Editing a minibinder against a STAS domain-containing protein from Methanoregula

Target sequence: MENGNITNERSIIMEIHCTKAPELTIVAITGKLDANTIADFQTSCADLPVMPTVLDLSRLEYMSSSALRALLQLKRDFSKQGAPVVIAGSDGLVDKVLRVSGFEQIFVLFPSVDEAVRVMTRGGG

Starting binder, 63 residues: SLKKLKKELEKDPEVKKYLKKLKKEYGSEKNQAKYVMENGLKSGLPFDLKVDVMIYFEAVLNQ

The two are predicted to dock like this:
Amino acid sequence: MENGNITNERSIIMEIHCTKAPELTIVAITGKLDANTIADFQTSCADLPVMPTVLDLSRLEYMSSSALRALLQLKRDFSKQGAPVVIAGSDGLVDKVLRVSGFEQIFVLFPSVDEAVRVMTRGGG
Amino acid sequence: SLKKLKKELEKDPEVKKYLKKLKKEYGSEKNQAKYVMENGLKSGLPFDLKVDVMIYFEAVLNQ
Repeated sequence: MENGNITNERSIIMEIHCTKAPELTIVAITGKLDANTIADFQTSCADLPVMPTVLDLSRLEYMSSSALRALLQLKRDFSKQGAPVVIAGSDGLVDKVLRVSGFEQIFVLFPSVDEAVRVMTRGGG
Repeated sequence: SLKKLKKELEKDPEVKKYLKKLKKEYGSEKNQAKYVMENGLKSGLPFDLKVDVMIYFEAVLNQ
């Protein structure tokens, strides 16, 4: 007999929500980004429009070291097509992983999605 | 596996030198891993190699 999982078990894995705007996309990541969910994350990223992108980490509960490699690959792939990728809203344990890894040397980090969007759309009009 | 992952990491001579320094300073692999996952790597290694080392030590702590 399989251990019956109630629907709440899925809420602790990982979800991606993409919000499209004329000049950028906001990609919100919820839950845990780790060895169990990295493949799903990479599959979802392959379907993203290649546009200036804000990665919203404000609802991310956990990020493993393997997730760092996946974020680097996304930035590299988008940069090849001229689309910047920035990070917004990280805090707690996720912010610590980003800081100890030195990710602020690679990504522009914003304290909030609103600030990232303001900066990325400043020249629009 | 962990054994295979470490063998691949140690092919890079600068990684091997760094791991030797960690062992001298912190002893067991668990202690080395605790340090790295708390403080990151203080090294001149390229970011890709730093991430590989962090992945290894995170796996050590999860075993």

The site is a mostly helical surface made from two stretches of the target, Ser64 to Arg76 and Lys96 to Ile106, where hydrophobic residues lie among serines and positive charges. The binder meets it mainly with helix 4, using Phe47, Val51, Met54 and Ile55 for packing and Asp48, Asp52 and Glu58 for polar contacts, while Glu38 reaches over from helix 3. All structures and outcomes here are computed predictions, with nothing measured at the bench. Each variant is compared with the working design, the best one so far.

1. K50R changes a helix 4 lysine that has no lasting contact with the target. The edit is predicted to be helpful and enters the working design. Arg50 only grazes target Ser101 and Gln105, but binder Val51 now reaches target Phe103, and binder Met54 reaches target Leu68. The benefit may come from a better seating of the helix.

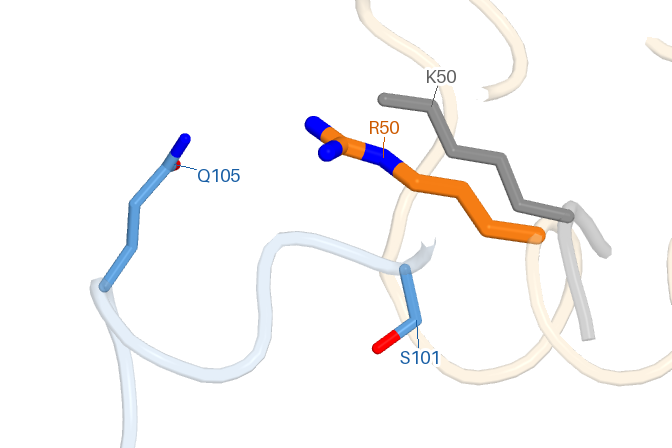
K50R beside target Ser101 and Gln105, with the old side chain in gray, the new one in orange and target residues in blue. Dashes in these pictures mark polar contacts in a single prediction; only those that persist from model to model count as bonds in the text.

2. F47V+M54I alters two hydrophobic residues of helix 4: Phe47 lies against target Gly102, Phe103, Gln105 and Ile106, and Met54 against Leu68 and Ser101. The pair is predicted to be very harmful and is dropped. The binder has no reliable placement, so there are no new contacts to read. Shrinking one side chain while branching the other may spoil the fit, but neither can be blamed alone.

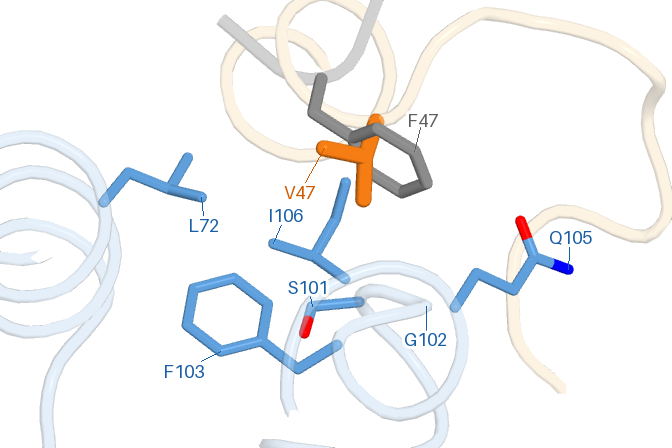
F47V with target Leu72, Gly102, Phe103, Gln105 and Ile106.

3. In G40F+E58S, the loop glycine being replaced brushes target Val100, while the glutamate rests on target Ser64 and Ser65 and hydrogen-bonds to the latter. The predicted harm is large, and the binding position becomes uncertain. Serine is probably too short to keep those bonds, and the loop may also need glycine's flexibility.

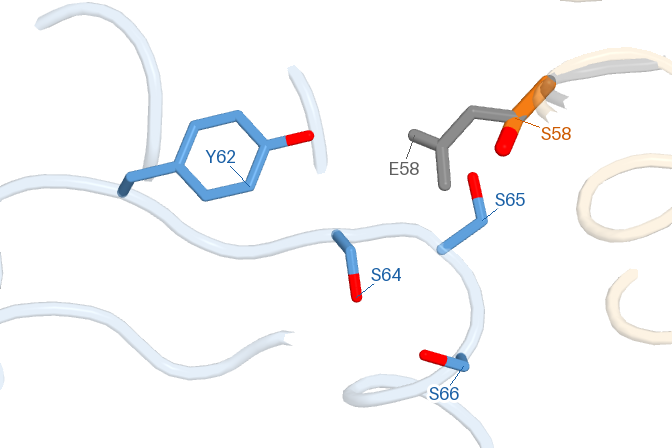
E58S, overlaid on the earlier design's pose, near target Tyr62, Ser64, Ser65 and Ser66.

4. D52N neutralizes the helix 4 aspartate that forms a salt bridge with target Arg69. This single edit is predicted to be very harmful, leaving no dependable model of the complex. Asparagine is nearly the same size as aspartate, so the charge is probably what matters.

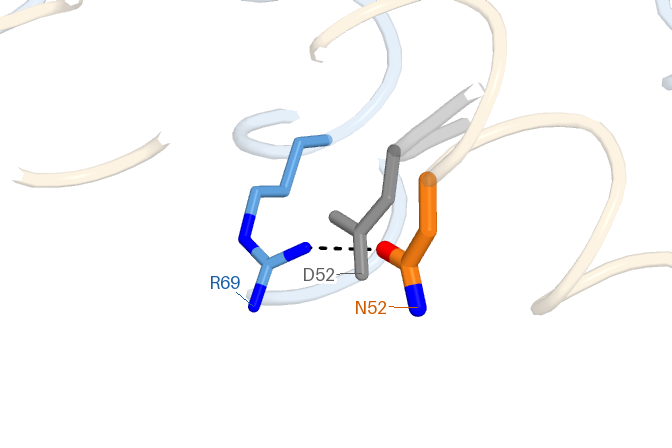
D52N next to target Arg69.

5. R50I puts a branched hydrophobic residue where arginine lightly touches target Ser101 and Gln105. The prediction is strongly unfavorable, and the binder cannot be placed with confidence. Such faint contacts do not explain so large a loss, though both lysine and arginine fare better, which suggests a preference for a long, positive side chain.

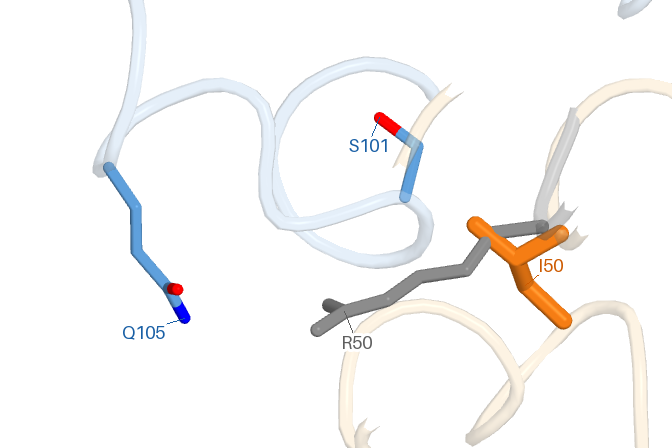
R50I, overlaid on the earlier design's pose, with target Ser101 and Gln105.

6. F47L+E58L replaces both the ring lying on the target's Gly102 to Ile106 stretch and the glutamate bonded to target Ser65. Together they are predicted to be very harmful, with no convincing docked arrangement. A leucine side chain cannot hydrogen-bond, which makes position 58 a plausible cause, although the edit at 47 may contribute.

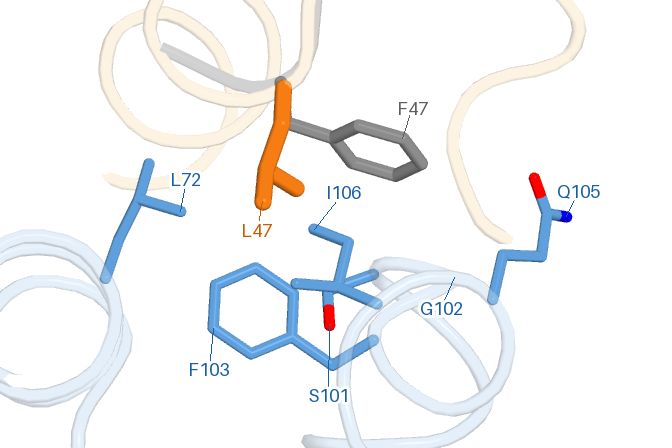
F47L, overlaid on the earlier design's pose, with target Gly102, Phe103, Gln105 and Ile106.

7. L41I+K42F+M54F+I55G spans the loop and helix 4. Beforehand, Leu41 skims target Val100, Lys42 has no stable contact, Met54 meets target Leu68 and Ser101, and Ile55 covers target Ser65 and Ser66. The set is predicted to be harmful. Loop contacts stay as they were, Phe54 lies on target Ser65, Leu68 and Val100, and Gly55 hardly reaches Ser65. The rigid ring may fit less well than methionine, but the four effects cannot be separated.

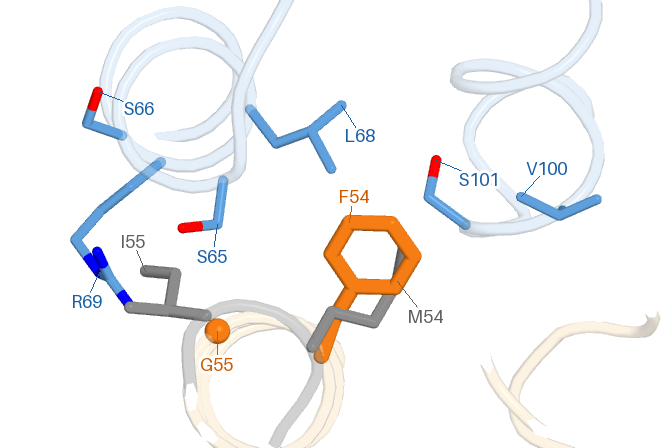
M54F+I55G with target Ser65, Ser66, Leu68, Val100 and Ser101.

8. V51I adds one carbon to the helix 4 residue sitting on target Leu68, Arg69 and Phe103. It is predicted to help, and joins Arg50 in the working design. Ile51 keeps the same partners, and binder Asp48 gains a salt bridge to target Arg69. The larger side chain probably fills this hydrophobic spot more snugly.

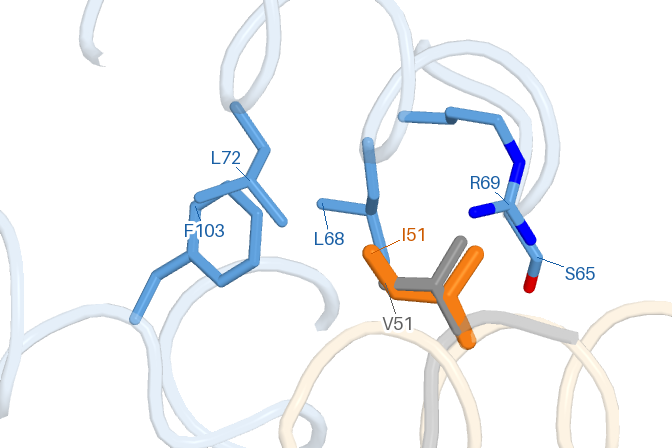
V51I among target Leu68, Arg69, Leu72 and Phe103.

9. D52P swaps the aspartate paired with target Arg69 for proline. A very harmful effect is predicted, and no trustworthy pose emerges. The charge is lost again, and proline, lacking a backbone NH, probably distorts helix 4 as well.

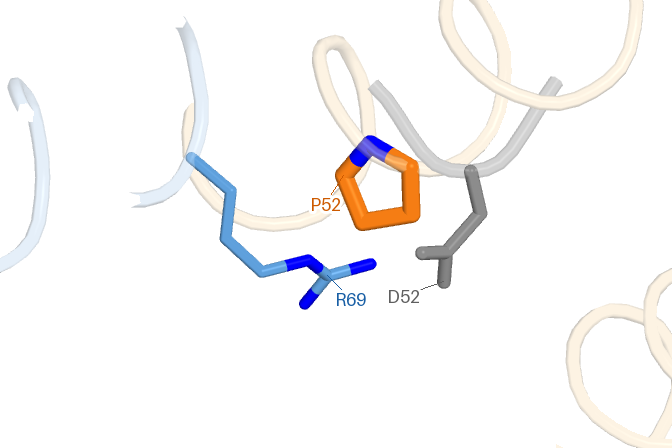
D52P next to target Arg69.

10. E38D+D48E shortens the acid paired with target Lys96 and lengthens the one paired with target Arg69 and Arg76. The exchange is predicted to be harmful. Asp38 keeps its bridge, while Glu48 holds Arg76 and touches target Leu72 but loses Arg69. Binder Phe47 also leaves target Gln105, and binder Glu58 loses a hydrogen bond to target Ser65. Since charge is conserved, reach seems to matter at one or both positions.

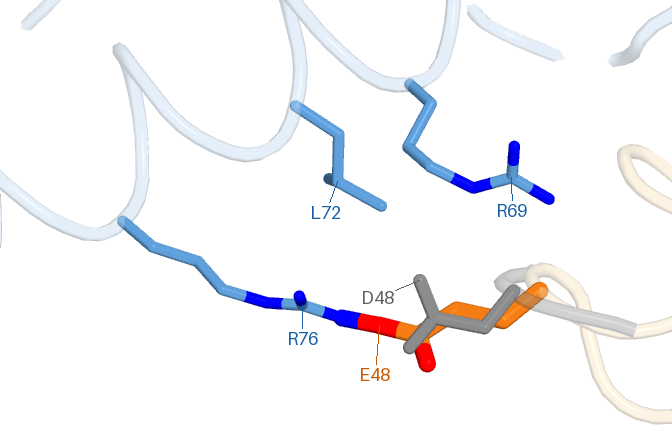
D48E with target Arg69, Leu72 and Arg76.

11. F47D puts an acid in place of the ring that contacts target Gly102, Gln105 and Ile106. The prediction marks it as harmful. Asp47 retains only Ile106, and binder Glu58 loses a bond to target Ser65. Binder Arg50 gains a hydrogen bond to the target's Ser101 backbone and binder Ile51 reaches target Leu72, but these apparently cannot offset placing a charge against a largely nonpolar patch.

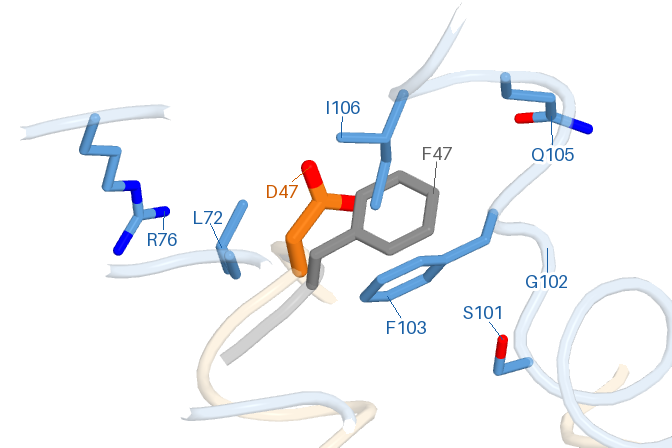
F47D with target Leu72, Gly102, Phe103, Gln105 and Ile106.

12. D48S removes the carboxylate that bridges target Arg69 and Arg76. This is predicted to be very harmful. Ser48 makes no persistent contact, and the binder also loses Phe47's packing on target Gln105 and a Glu58 bond to target Ser65. The aspartate may therefore help position the whole helix.

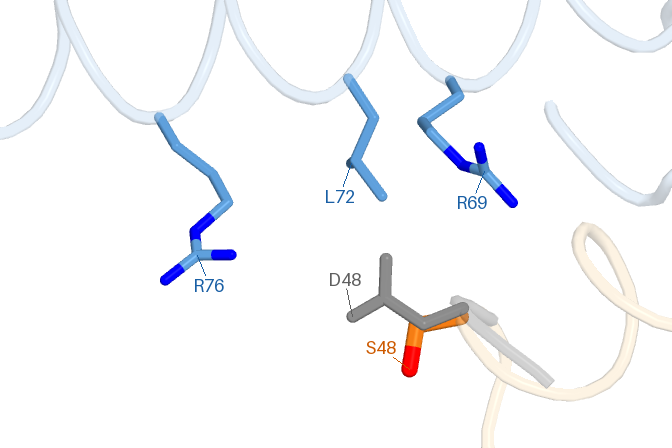
D48S with target Arg69, Leu72 and Arg76.

13. D48E+I51F+I55H+E58T rewrites much of helix 4's contact face. Asp48 pairs with the two target arginines, Ile51 sits on target Leu68, Arg69 and Phe103, Ile55 covers target Ser65 and Ser66, and Glu58 bonds to Ser65. Severe harm is predicted, with the binder's position unresolved. Crowding at 51 and altered reach at 48 and 58 are all possible causes.

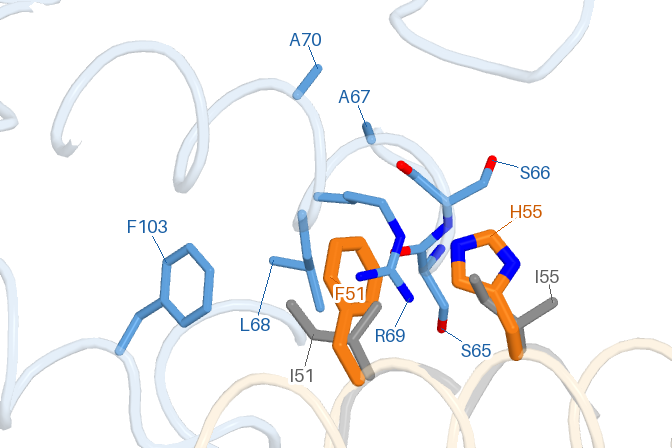
I51F+I55H, overlaid on the earlier design's pose, with target Ser65, Ser66, Leu68, Arg69 and Phe103.

14. F47V+M54L replaces the ring on target Gly102, Gln105 and Ile106 and the methionine on target Leu68 and Ser101. The pair is predicted to be helpful, and both edits are carried forward. Val47 nestles against target Leu72, Phe103 and Ile106, Leu54 meets target Val100 and Ser101, and binder Arg50 bonds to the Ser101 backbone. Variant 2 also had Val47, but with Ile54 and Val51. Leucine may suit the helix better than isoleucine at 54, or Ile51 may support the smaller residue at 47.

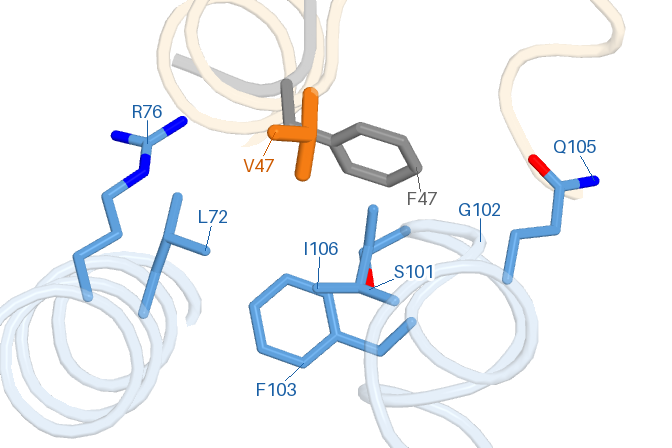
F47V with target Leu72, Arg76, Phe103 and Ile106.

15. L41F+P46S+L54M+I55G changes two loop residues and two in helix 4. Leu41 just brushes target Val100, Pro46 has no regular partner, Leu54 touches target Val100 and Ser101, and Ile55 covers target Ser65 and Ser66. Predicted to be helpful, all four pass into the working design. Phe41 now rests against Val100, Met54 spans target Leu68, Val100 and Ser101, Ser46 has no steady contact, and Gly55 only skims Ser65. Binder Val47 trades target Leu72 for Gly102, the Asp48 backbone bonds to target Arg69, and Arg50 exchanges its Ser101 hydrogen bond for packing. Better coverage of Val100 may explain the gain, though no edit is isolated. Gly55 also appeared in variant 7, so it does not decide the outcome alone.

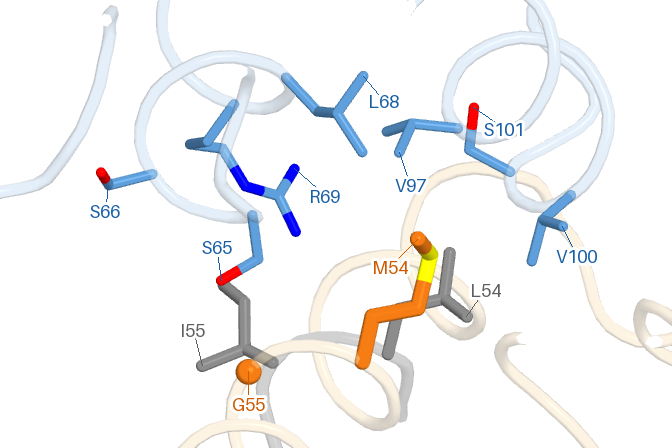
L54M+I55G with target Ser65, Ser66, Leu68, Val100 and Ser101.

16. F41H substitutes a polar ring for the loop phenylalanine on target Val100. It is predicted to be harmless, with no clear gain, so Phe41 stays. His41 still lies against Val100 and adds a backbone-to-backbone hydrogen bond with it, and binder Arg50 bonds to that backbone too. These bonds may roughly balance the loss of hydrophobic character.

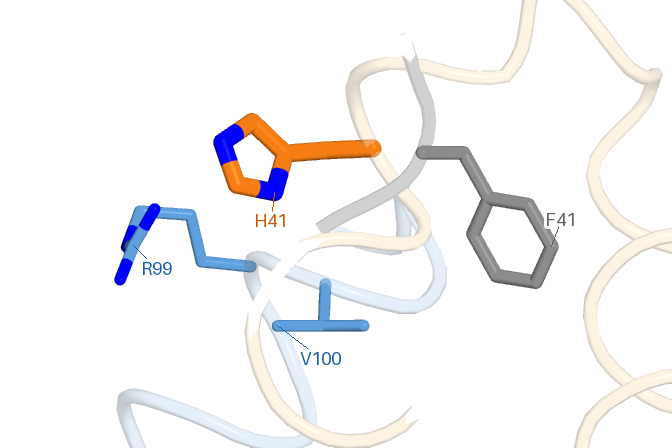
F41H beside target Arg99 and Val100.

The best design overall is variant 15, which differs from the start by L41F+P46S+F47V+K50R+V51I+I55G, with position 54 back at methionine. It is predicted to be far better than the starting binder, and its interface is modelled with confidence.

Final sequence: SLKKLKKELEKDPEVKKYLKKLKKEYGSEKNQAKYVMENGFKSGLSVDLRIDVMGYFEAVLNQ

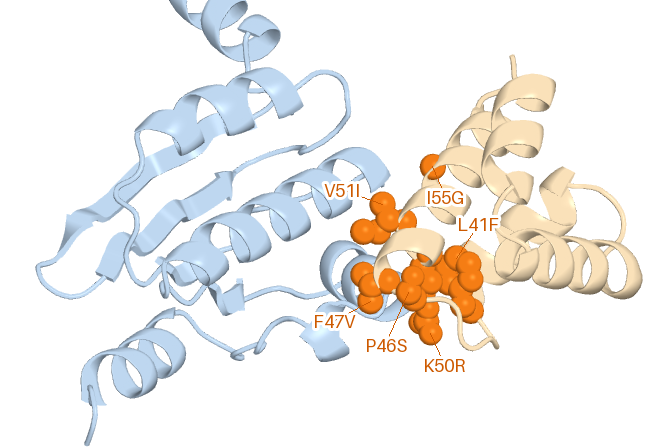
The final complex, with the target in pale blue, the binder in pale orange and side chains that differ from the start as orange spheres.

For this target, the predictions favor a helix with a hydrophobic face bordered by acids. The clearest requirements are binder Asp48, paired with target Arg69 and Arg76, and Asp52, paired with Arg69. Binder Glu58 on target Ser65 and Glu38 on target Lys96 also persist, although both were only changed alongside other edits. Arginine is the favored residue of those tried at binder position 50.

For packing, the predictions favor binder Ile51 against target Leu68 and Phe103, a nonpolar residue at 47 against target Ile106, and methionine or leucine at 54 near target Val100 and Ser101. A ring at 41, either phenylalanine or histidine, covers Val100, and position 55 can do without a side chain in the final setting. They disfavor neutralizing 48 or 52, proline at 52, aspartate at 47 and isoleucine at 50. Aromatic rings at 51 or 54 deserve caution too, though that evidence comes only from combined edits.